The target is an HTH LytTR-type domain-containing protein from [Eubacterium] infirmum. The site addressed by the nanobody binder combines a strand near the target's N-terminus, a helical surface and nearby acidic loops.

Target sequence: MEDRYIVYKTNKVVRRVGLDEILYIESVGRRIRLETECSSLFYYDKLSELAASFDESFCRAMSSCYVNLSKVRLMSGGIVNFSCGKALVLCRDSFLKVKKEFYQYLIK

Starting nanobody: QVQLQESGGGLVMTGGSLRLSCAVSGRTSNIHRRAWFRQAPGKEREFVSGMRWNGGSTYSADSVKDRFTISRDKTKNTVYLQMNSLKPEDTAVYYCAAPGPRVYTRGTKPRDYAYWGQGTQVTVSS

Predicted complex (target, then binder):
């Protein structure tokens, strides 16, 4: 049960986004991309500050991207496949790092 | 980074009072809440009292809500816990906690909080 959330706010929308809704988070210029099952949400925030609240399910793929391991179904061929069907392509070094941490996450 | 430092613990008789302080330093501008937890020997860390930093609204565990009051001094970036009518069952290590910046919580579980102080011992004798 997740009580933590991010407030997604733009000029048009205010939305509560639970940390458990997030597949991955990345920095895109000065904005944050919150990828959920149904939406890609973009707004102004700082990834390094949000990361202070991340637990062991969030893996730092690179300085600009965190992956929620609890949402990953499988990893193969440079691709992180989420249970909902969405996917994230990672460069080789980031993929290998996340794959190692995903394995450790699974056997705990 | 954010650092929390508790003070004000000690030995007190049943029925007595103590005031705990927690000074918060570092990058605190987007940290929206402060909370007190406690841990008695052999027990899990439990929520005591919390407050919204900017709005000042407070909430406390039922077991202490008539006896403990959380407050703040925004200029000193310090949160306080005034503990009155202390009982032996209040004996514990008391911890100050805060969530990470820009992540919100109304939760009362330790996992909802990112930053923790080292704790201060409160002992209530008969």
């Amino acid at each position: 049960m997740e009580d933590r959330y991010i407030v997604y706010k733009t000029n048009k929308v205010v939305r509560r986004v639970g940390l458990d809704e997030i597949l991955y988070i990345e920095s895109v210029g000065r904005r944050i991309r919150l990828e959920t099952e149904c939406s890609s949400l973009f707004y102004y925030d700082k990834l390094s500050e949000l990361a202070a609240s991340f637990d062991e399910s969030f893996c730092r793929a690179m300085s600009s991207c965190y992956v929620n391991l609890s949402k990953v179904r499988l990893m193969s061929g440079g691709i992180v496949n989420f249970s909902c069907g969405k996917a994230l392509v990672l460069c080789r070094d980031s993929f290998l790092k996340v794959k190692k941490e995903f394995y450790q996450y699974l056997i705990k | 980074q954010v650092q929390l430092q508790e003070s004000g613990g000690g030995l007190v008789m049943t029925g007595g009072s103590l005031r705990l302080s927690c000074a918060v330093s570092g990058r605190t501008s987007n940290i929206h809440r402060r909370a007190w937890f406690r841990q008695a020997p052999g027990k899990e860390r439990e929520f005591v009292s919390g407050m919204r930093w900017n709005g000042g609204s407070t909430y406390s565990a039922d077991s202490v809500k008539d006896r403990f009051t959380i407050s703040r001094d925004k200029t000193k970036n310090t949160v306080y816990l005034q503990m009155n009518s202390l009982k032996p069952e209040d004996t514990a290590v008391y911890y100050c906690a805060a969530p990470g910046p820009r992540v919100y919580t109304r939760g009362t579980k330790p996992r909802d909080y990112a930053y923790w102080g080292q704790g201060t011992q409160v002992t209530v004798s008969s």

All structures and binding effects described here are predicted by computation rather than measured. Numbering is sequential along each chain, not by an antibody scheme.

The starting design relies mainly on CDR3. Its residues 100 to 103 lie against target E49 and S53 in the helix, while Y104 pairs with the strand at target Y5. In CDR1, R27 forms a salt bridge with target E49. Each step mutates the baseline, meaning the best design so far, and only improvements are carried forward.

## Step 1: Y104D and D112L

Together, Y104D and D112L in CDR3 score below the baseline. Y104 originally shares a backbone hydrogen bond with target Y5 and packs against Y5 and V7, while D112 sits near acidic target E2 and D3. The variant has no reliable pose. Losing the aromatic ring may outweigh any relief of charge repulsion, but the effects are not separated.

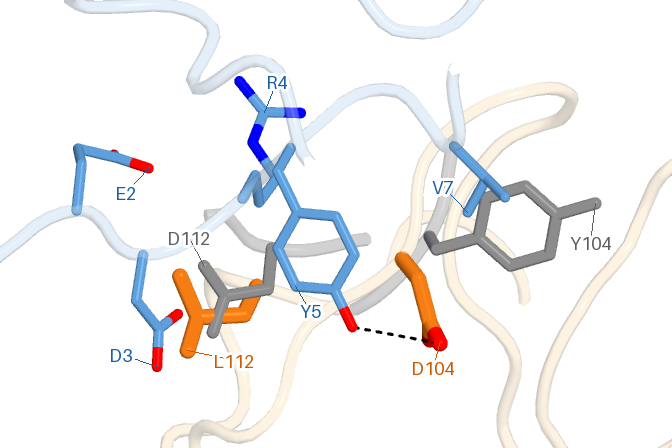
Y104D and D112L, with old side chains in gray, new ones in orange and target E2, D3, Y5 and V7 in blue. Each close-up shows one of several predicted models, with close polar atoms joined by dashes; the description keeps to bonds found in a majority of the models.

## Step 2: R102P

R102P is predicted to be strongly deleterious. The CDR3 arginine forms salt bridges with target D45 and E49, and the mutant cannot be placed with confidence. Proline removes the charge and restricts the backbone, either of which could be responsible.

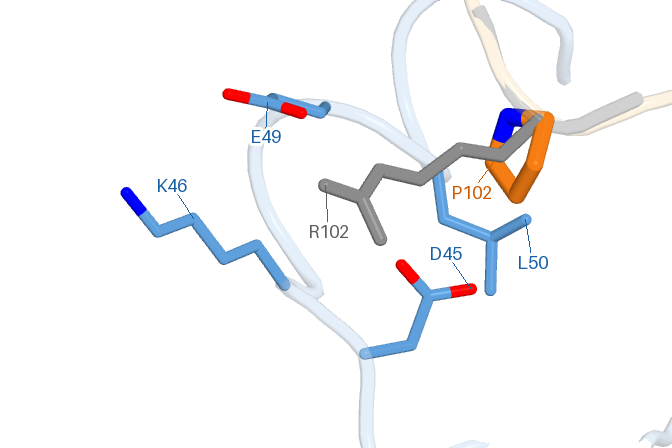
R102P beside target D45, K46, E49 and L50.

## Step 3: P101L

P101L is inferior by the score. The proline rests against target E49, whereas the leucine variant's position is uncertain. The ring may hold CDR3 in a shape that a flexible side chain does not maintain.

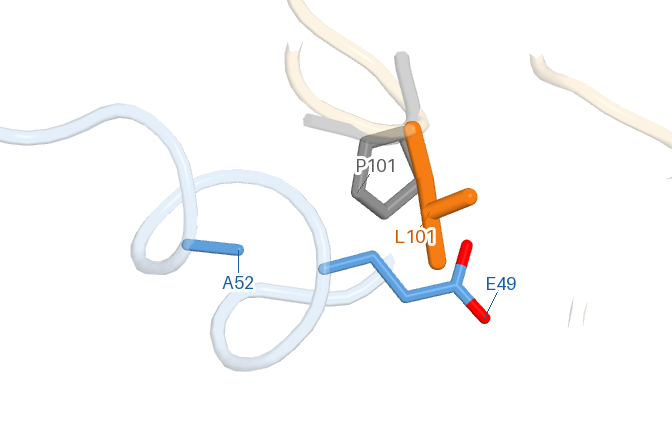
P101L with target E49 and A52.

## Step 4: G100I

G100I scores far below the baseline. The glycine backbone hydrogen-bonds to target S53, and no dependable arrangement emerges with isoleucine. A branched, hydrophobic side chain plausibly suits this polar spot poorly.

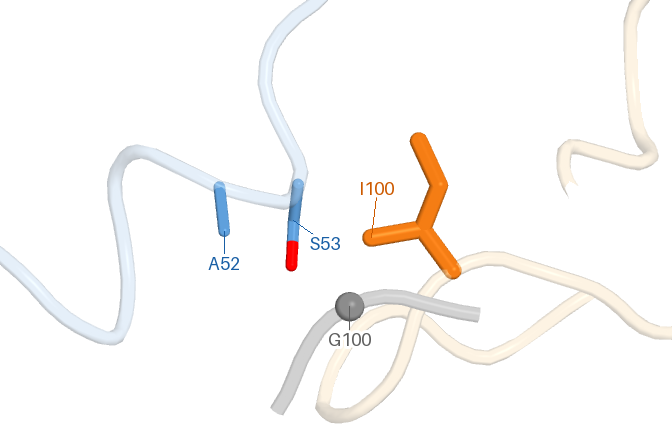
G100I near target A52 and S53.

## Step 5: V103L and G107N

The CDR3 pair V103L and G107N is markedly inferior by the score. V103 lies against target R4 and S53, while G107 only grazes target D3. The new contacts are unresolved. Leucine may fit badly where valine sits, or the loop may need glycine's flexibility.

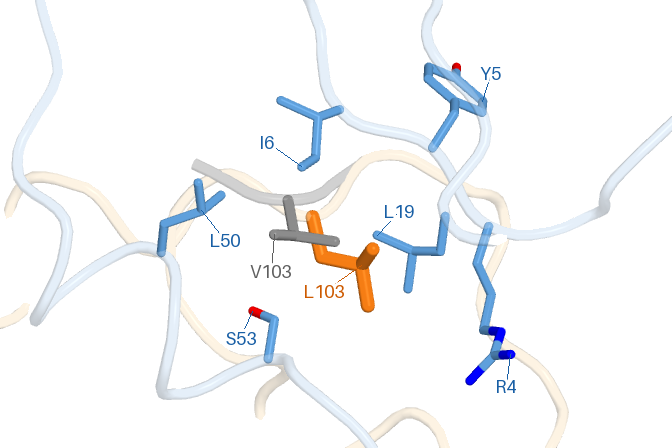
V103L among target R4, I6, L19, L50 and S53.

## Step 6: G100R

G100R is predicted to be beneficial and enters the baseline. In place of glycine's backbone bond to target S53, arginine extends along target S53, F54 and D55 and hydrogen-bonds to the F54 backbone. Its long, positively charged side chain probably suits this acidic loop better than isoleucine does.

The surrounding interface also shifts. Binder P101 gains a backbone hydrogen bond to target S53, R102 meets target L50, and V103 reaches target L19. Target E49 loses its salt bridges with binder R27 and R102 and its packing with P101, so the benefit may reflect the whole rearrangement.

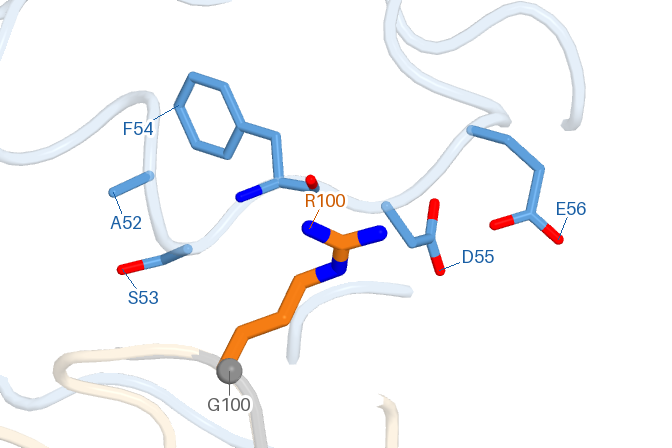
G100R with target S53, F54, D55 and E56, the old binder superimposed on the new pose.

## Step 7: R102I and V103Q

Combining R102I with V103Q gives a design that scores far below the new baseline. R102 pairs with target D45 and leans on L50, and V103 contacts target R4, L19 and S53. The variant has no convincing placement, possibly because it removes a salt bridge while putting a polar amide beside a target leucine.

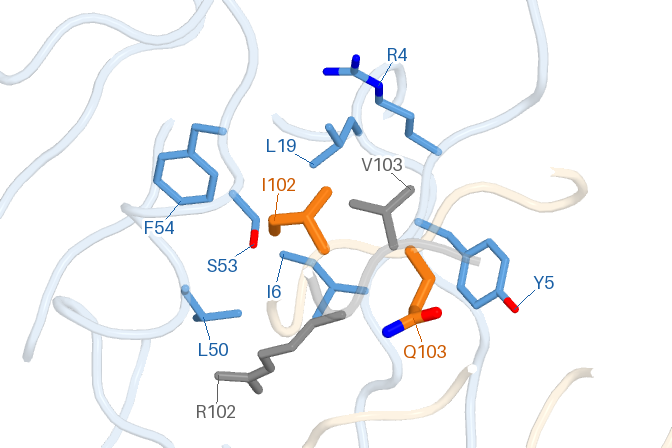
R102I and V103Q with target R4, L19, L50 and S53.

## Step 8: P101V and R102M

P101V with R102M is predicted to be highly deleterious. In the baseline, P101 touches target A52 and bonds through its backbone to S53, next to the R102 bridge to target D45. The mutant complex is poorly defined. Methionine offers length without charge and valine lacks proline's constraint, so either could contribute.

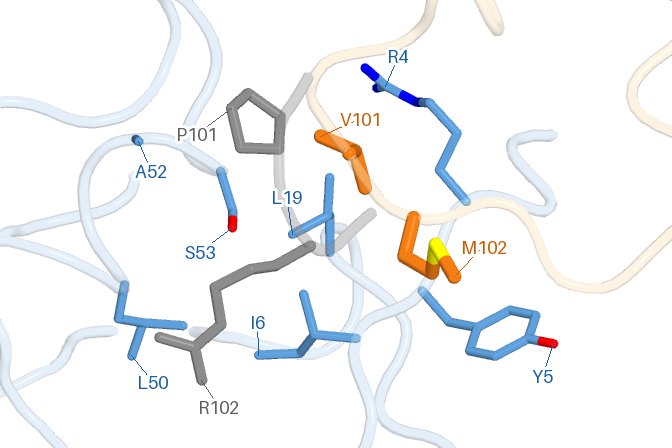
P101V and R102M overlaid on the earlier pose, near target L50, A52 and S53.

## Step 9: G107V and R111H

G107V and R111H in CDR3 are jointly far inferior by the score. G107 makes only marginal contact with target D3, and R111 lies near the similarly charged target R4. The variant lacks a reliable pose, and these contacts do not explain the drop.

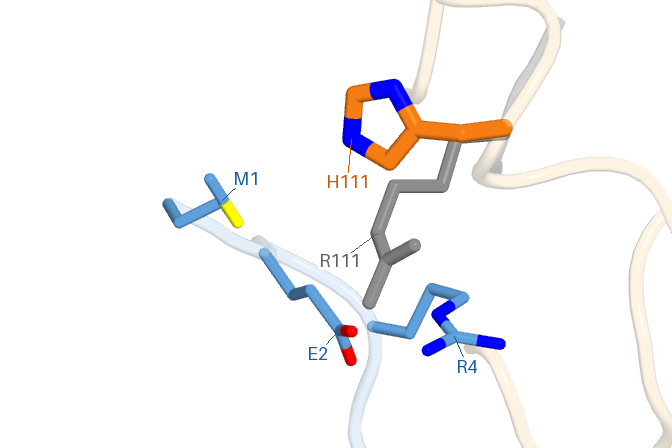
R111H overlaid on the earlier pose, with target M1, E2 and R4.

## Step 10: R102N and D112N

With R102N and D112N, the design scores far below the baseline. Its pose is uncertain, but a short, neutral asparagine cannot reproduce the R102 salt bridge to target D45. That loss is a plausible cause, although D112, which packs against target R4 near D3, changes too.

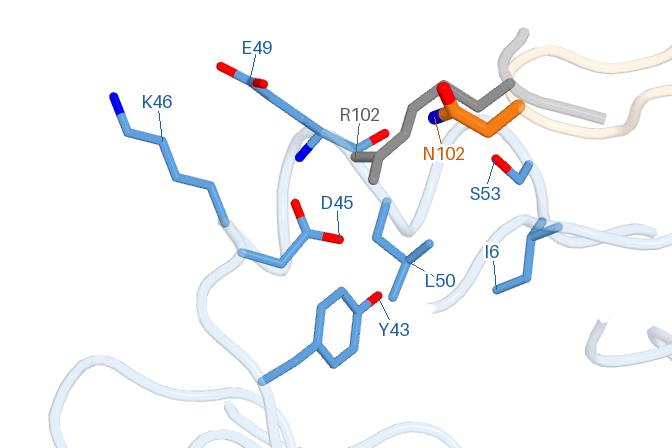
R102N superimposed on the earlier pose, beside target Y43, D45, E49 and L50.

## Step 11: R106E and D112N

R106E with D112N is superior by the score, and both CDR3 mutations are kept. R106 only brushes target D3, and E106 makes no persistent contact. N112 retains the packing against target R4 while removing a negative charge near D3, which may explain the gain, although neither mutation is tested alone. The result also points to R102N as the likelier problem in step 10.

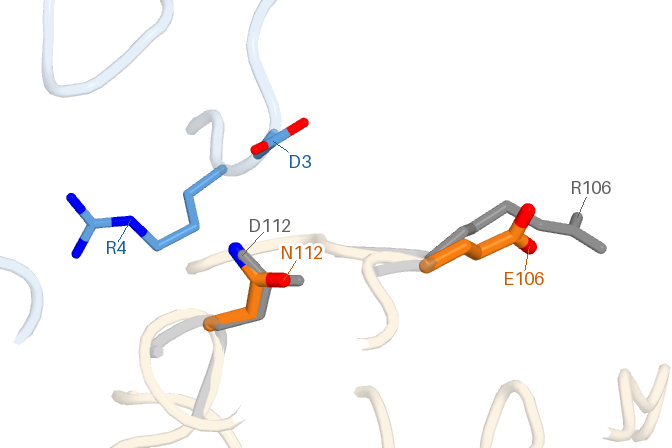
R106E and D112N with target D3 and R4.

## Step 12: T105S

T105S in CDR3 is predicted to be deleterious. Threonine hydrogen-bonds to the backbone of target D3 and packs against R4, whereas serine keeps only the packing. In this baseline, threonine's methyl group may help orient the hydroxyl.

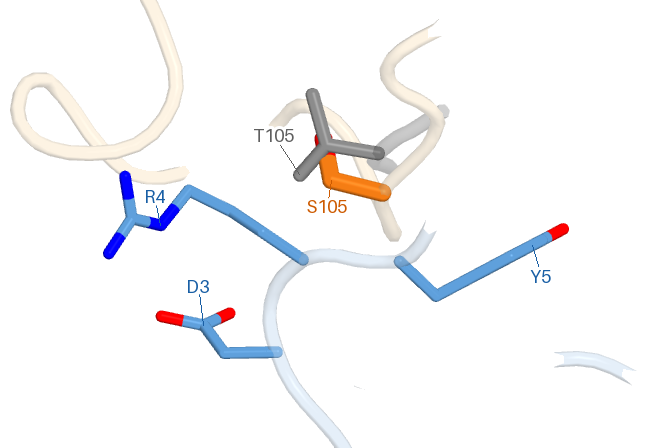
T105S beside target D3, R4 and Y5.

## Step 13: R33P and T105S

R33P in CDR1, combined with T105S, scores above the baseline, and both are carried forward. R33 scarcely reaches target Y5, and P33 has no stable target contact. S105 packs against target D3 and R4 without threonine's hydrogen bond. Binder V103 loses contact with target L19, and R111 loses a salt bridge that it makes with target D3 in the preceding baseline.

Because T105S alone scores lower, the comparison credits R33P in this background. The contacts do not explain the benefit, though an effect on loop shape is possible.

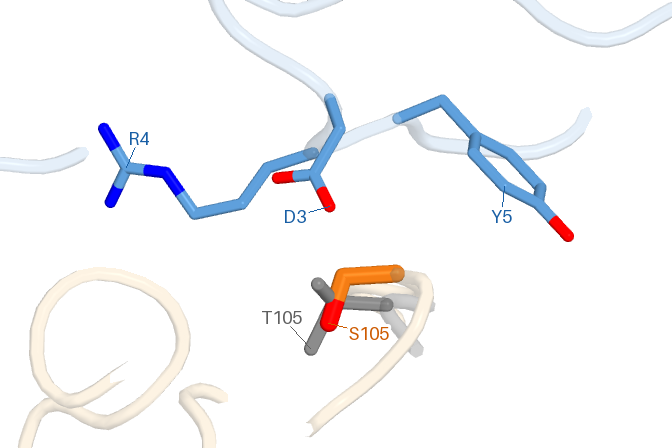
T105S in the double mutant, with target D3, R4 and Y5.

## Step 14: R100Y and S105N

The prediction for R100Y with S105N is strongly deleterious. By now R100 forms a salt bridge with target E56 as well as lying along S53, F54 and D55, while S105 contacts target D3 and R4. The variant cannot be positioned reliably. Tyrosine's lack of charge may matter, as may asparagine's extra bulk.

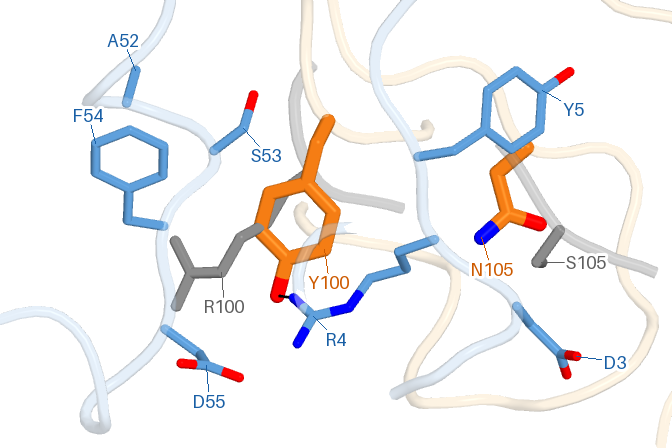
R100Y and S105N with target D3, R4, S53, F54 and D55.

## Step 15: Y104P and S105T

Y104P together with the reversion S105T scores far below the baseline. No trustworthy pose results. Proline lacks both the backbone NH used in strand pairing and the aromatic ring that covers target Y5 and V7. It is the likelier cause, though restoring threonine beside target D3 and R4 is not tested separately.

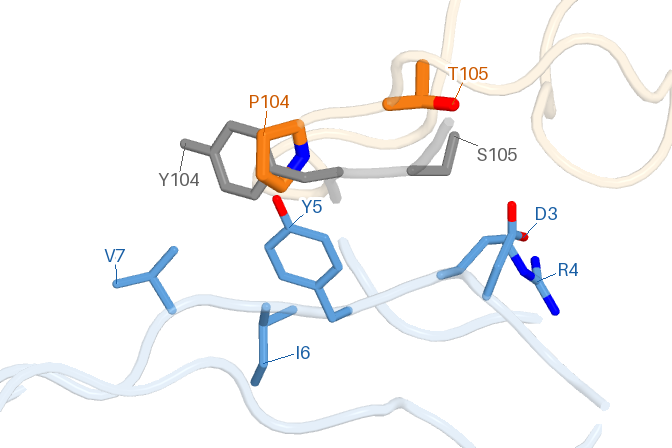
Y104P and S105T overlaid on the earlier pose, along target D3 to V7.

## Step 16: P101A and R102K

P101A with R102K is greatly inferior by the score. The baseline residues engage target A52 and S53, and D45 and L50, respectively, but the variant's contacts are undetermined. Retaining a positive charge is not enough in this pair, suggesting a need for arginine's geometry, proline's rigidity or both.

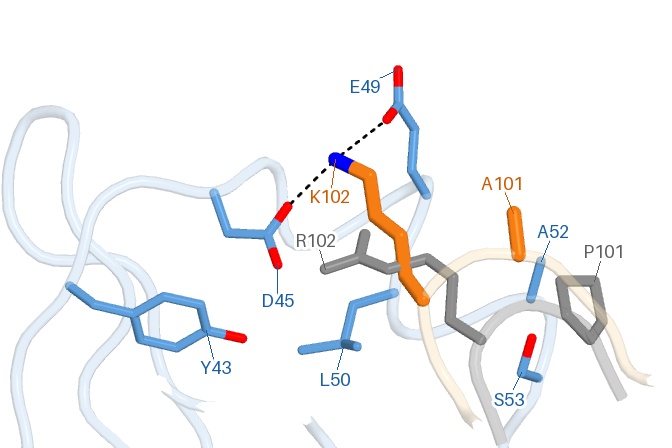
P101A and R102K near target D45, L50, A52 and S53.

## Step 17: V103W and Y104I

V103W and Y104I are together predicted to be severely deleterious. V103 sits against target R4 and S53, and Y104 against target Y5 and V7. The mutant finds no well-defined placement. Tryptophan may crowd the valine site, while isoleucine may cover the strand less well than tyrosine.

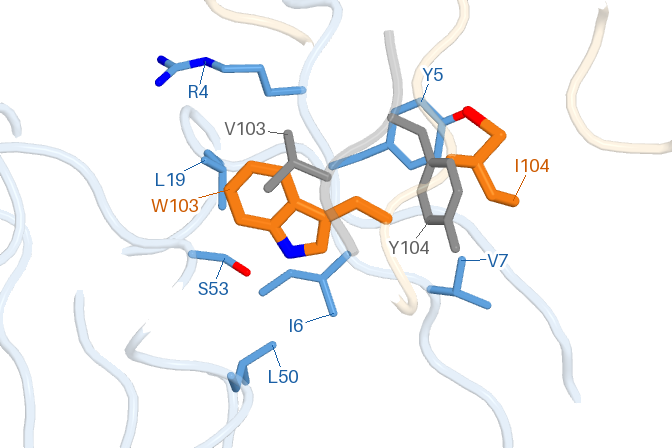
V103W and Y104I among target R4, Y5, V7 and S53.

## The final design

The best design comes from step 13 and carries R33P, G100R, T105S, R106E and D112N. It scores far above the start, and its interface is predicted with confidence.

Final sequence: QVQLQESGGGLVMTGGSLRLSCAVSGRTSNIHPRAWFRQAPGKEREFVSGMRWNGGSTYSADSVKDRFTISRDKTKNTVYLQMNSLKPEDTAVYYCAAPRPRVYSEGTKPRNYAYWGQGTQVTVSS

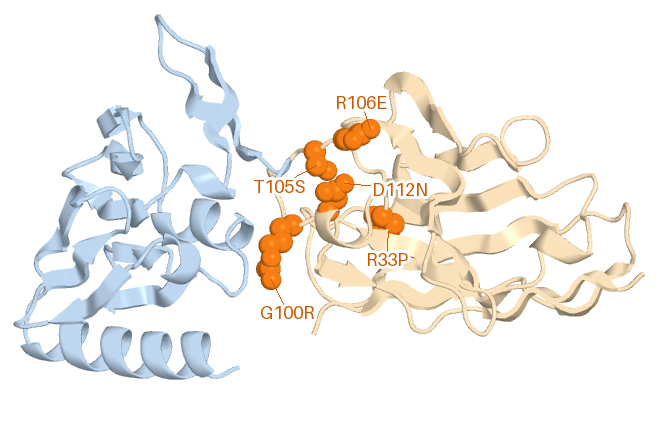
The final complex, with the target in pale blue, the binder in pale orange and mutated side chains as orange spheres.

The predictions favor an interface carried by CDR3 residues 100 to 105. Arginine suits both position 100, by target E56, and position 102, by target D45 and L50, with a rigid proline between them against target A52 and S53. Compact V103 fits against target R4 and S53, aromatic Y104 pairs with the strand and covers Y5 and V7, and small, polar S105 meets target D3 and R4.

Serine at 105 is favored only alongside P33. Neutral N112, which ends up hydrogen-bonded to target D3, is favored together with E106, even though that glutamate lies near the same acidic residue.

The predictions argue against isoleucine at 100, leucine at 101 and proline at 102. Every other variant that replaces binder R102, V103, Y104 or G107 also scores lower, although those warnings rest on paired mutations.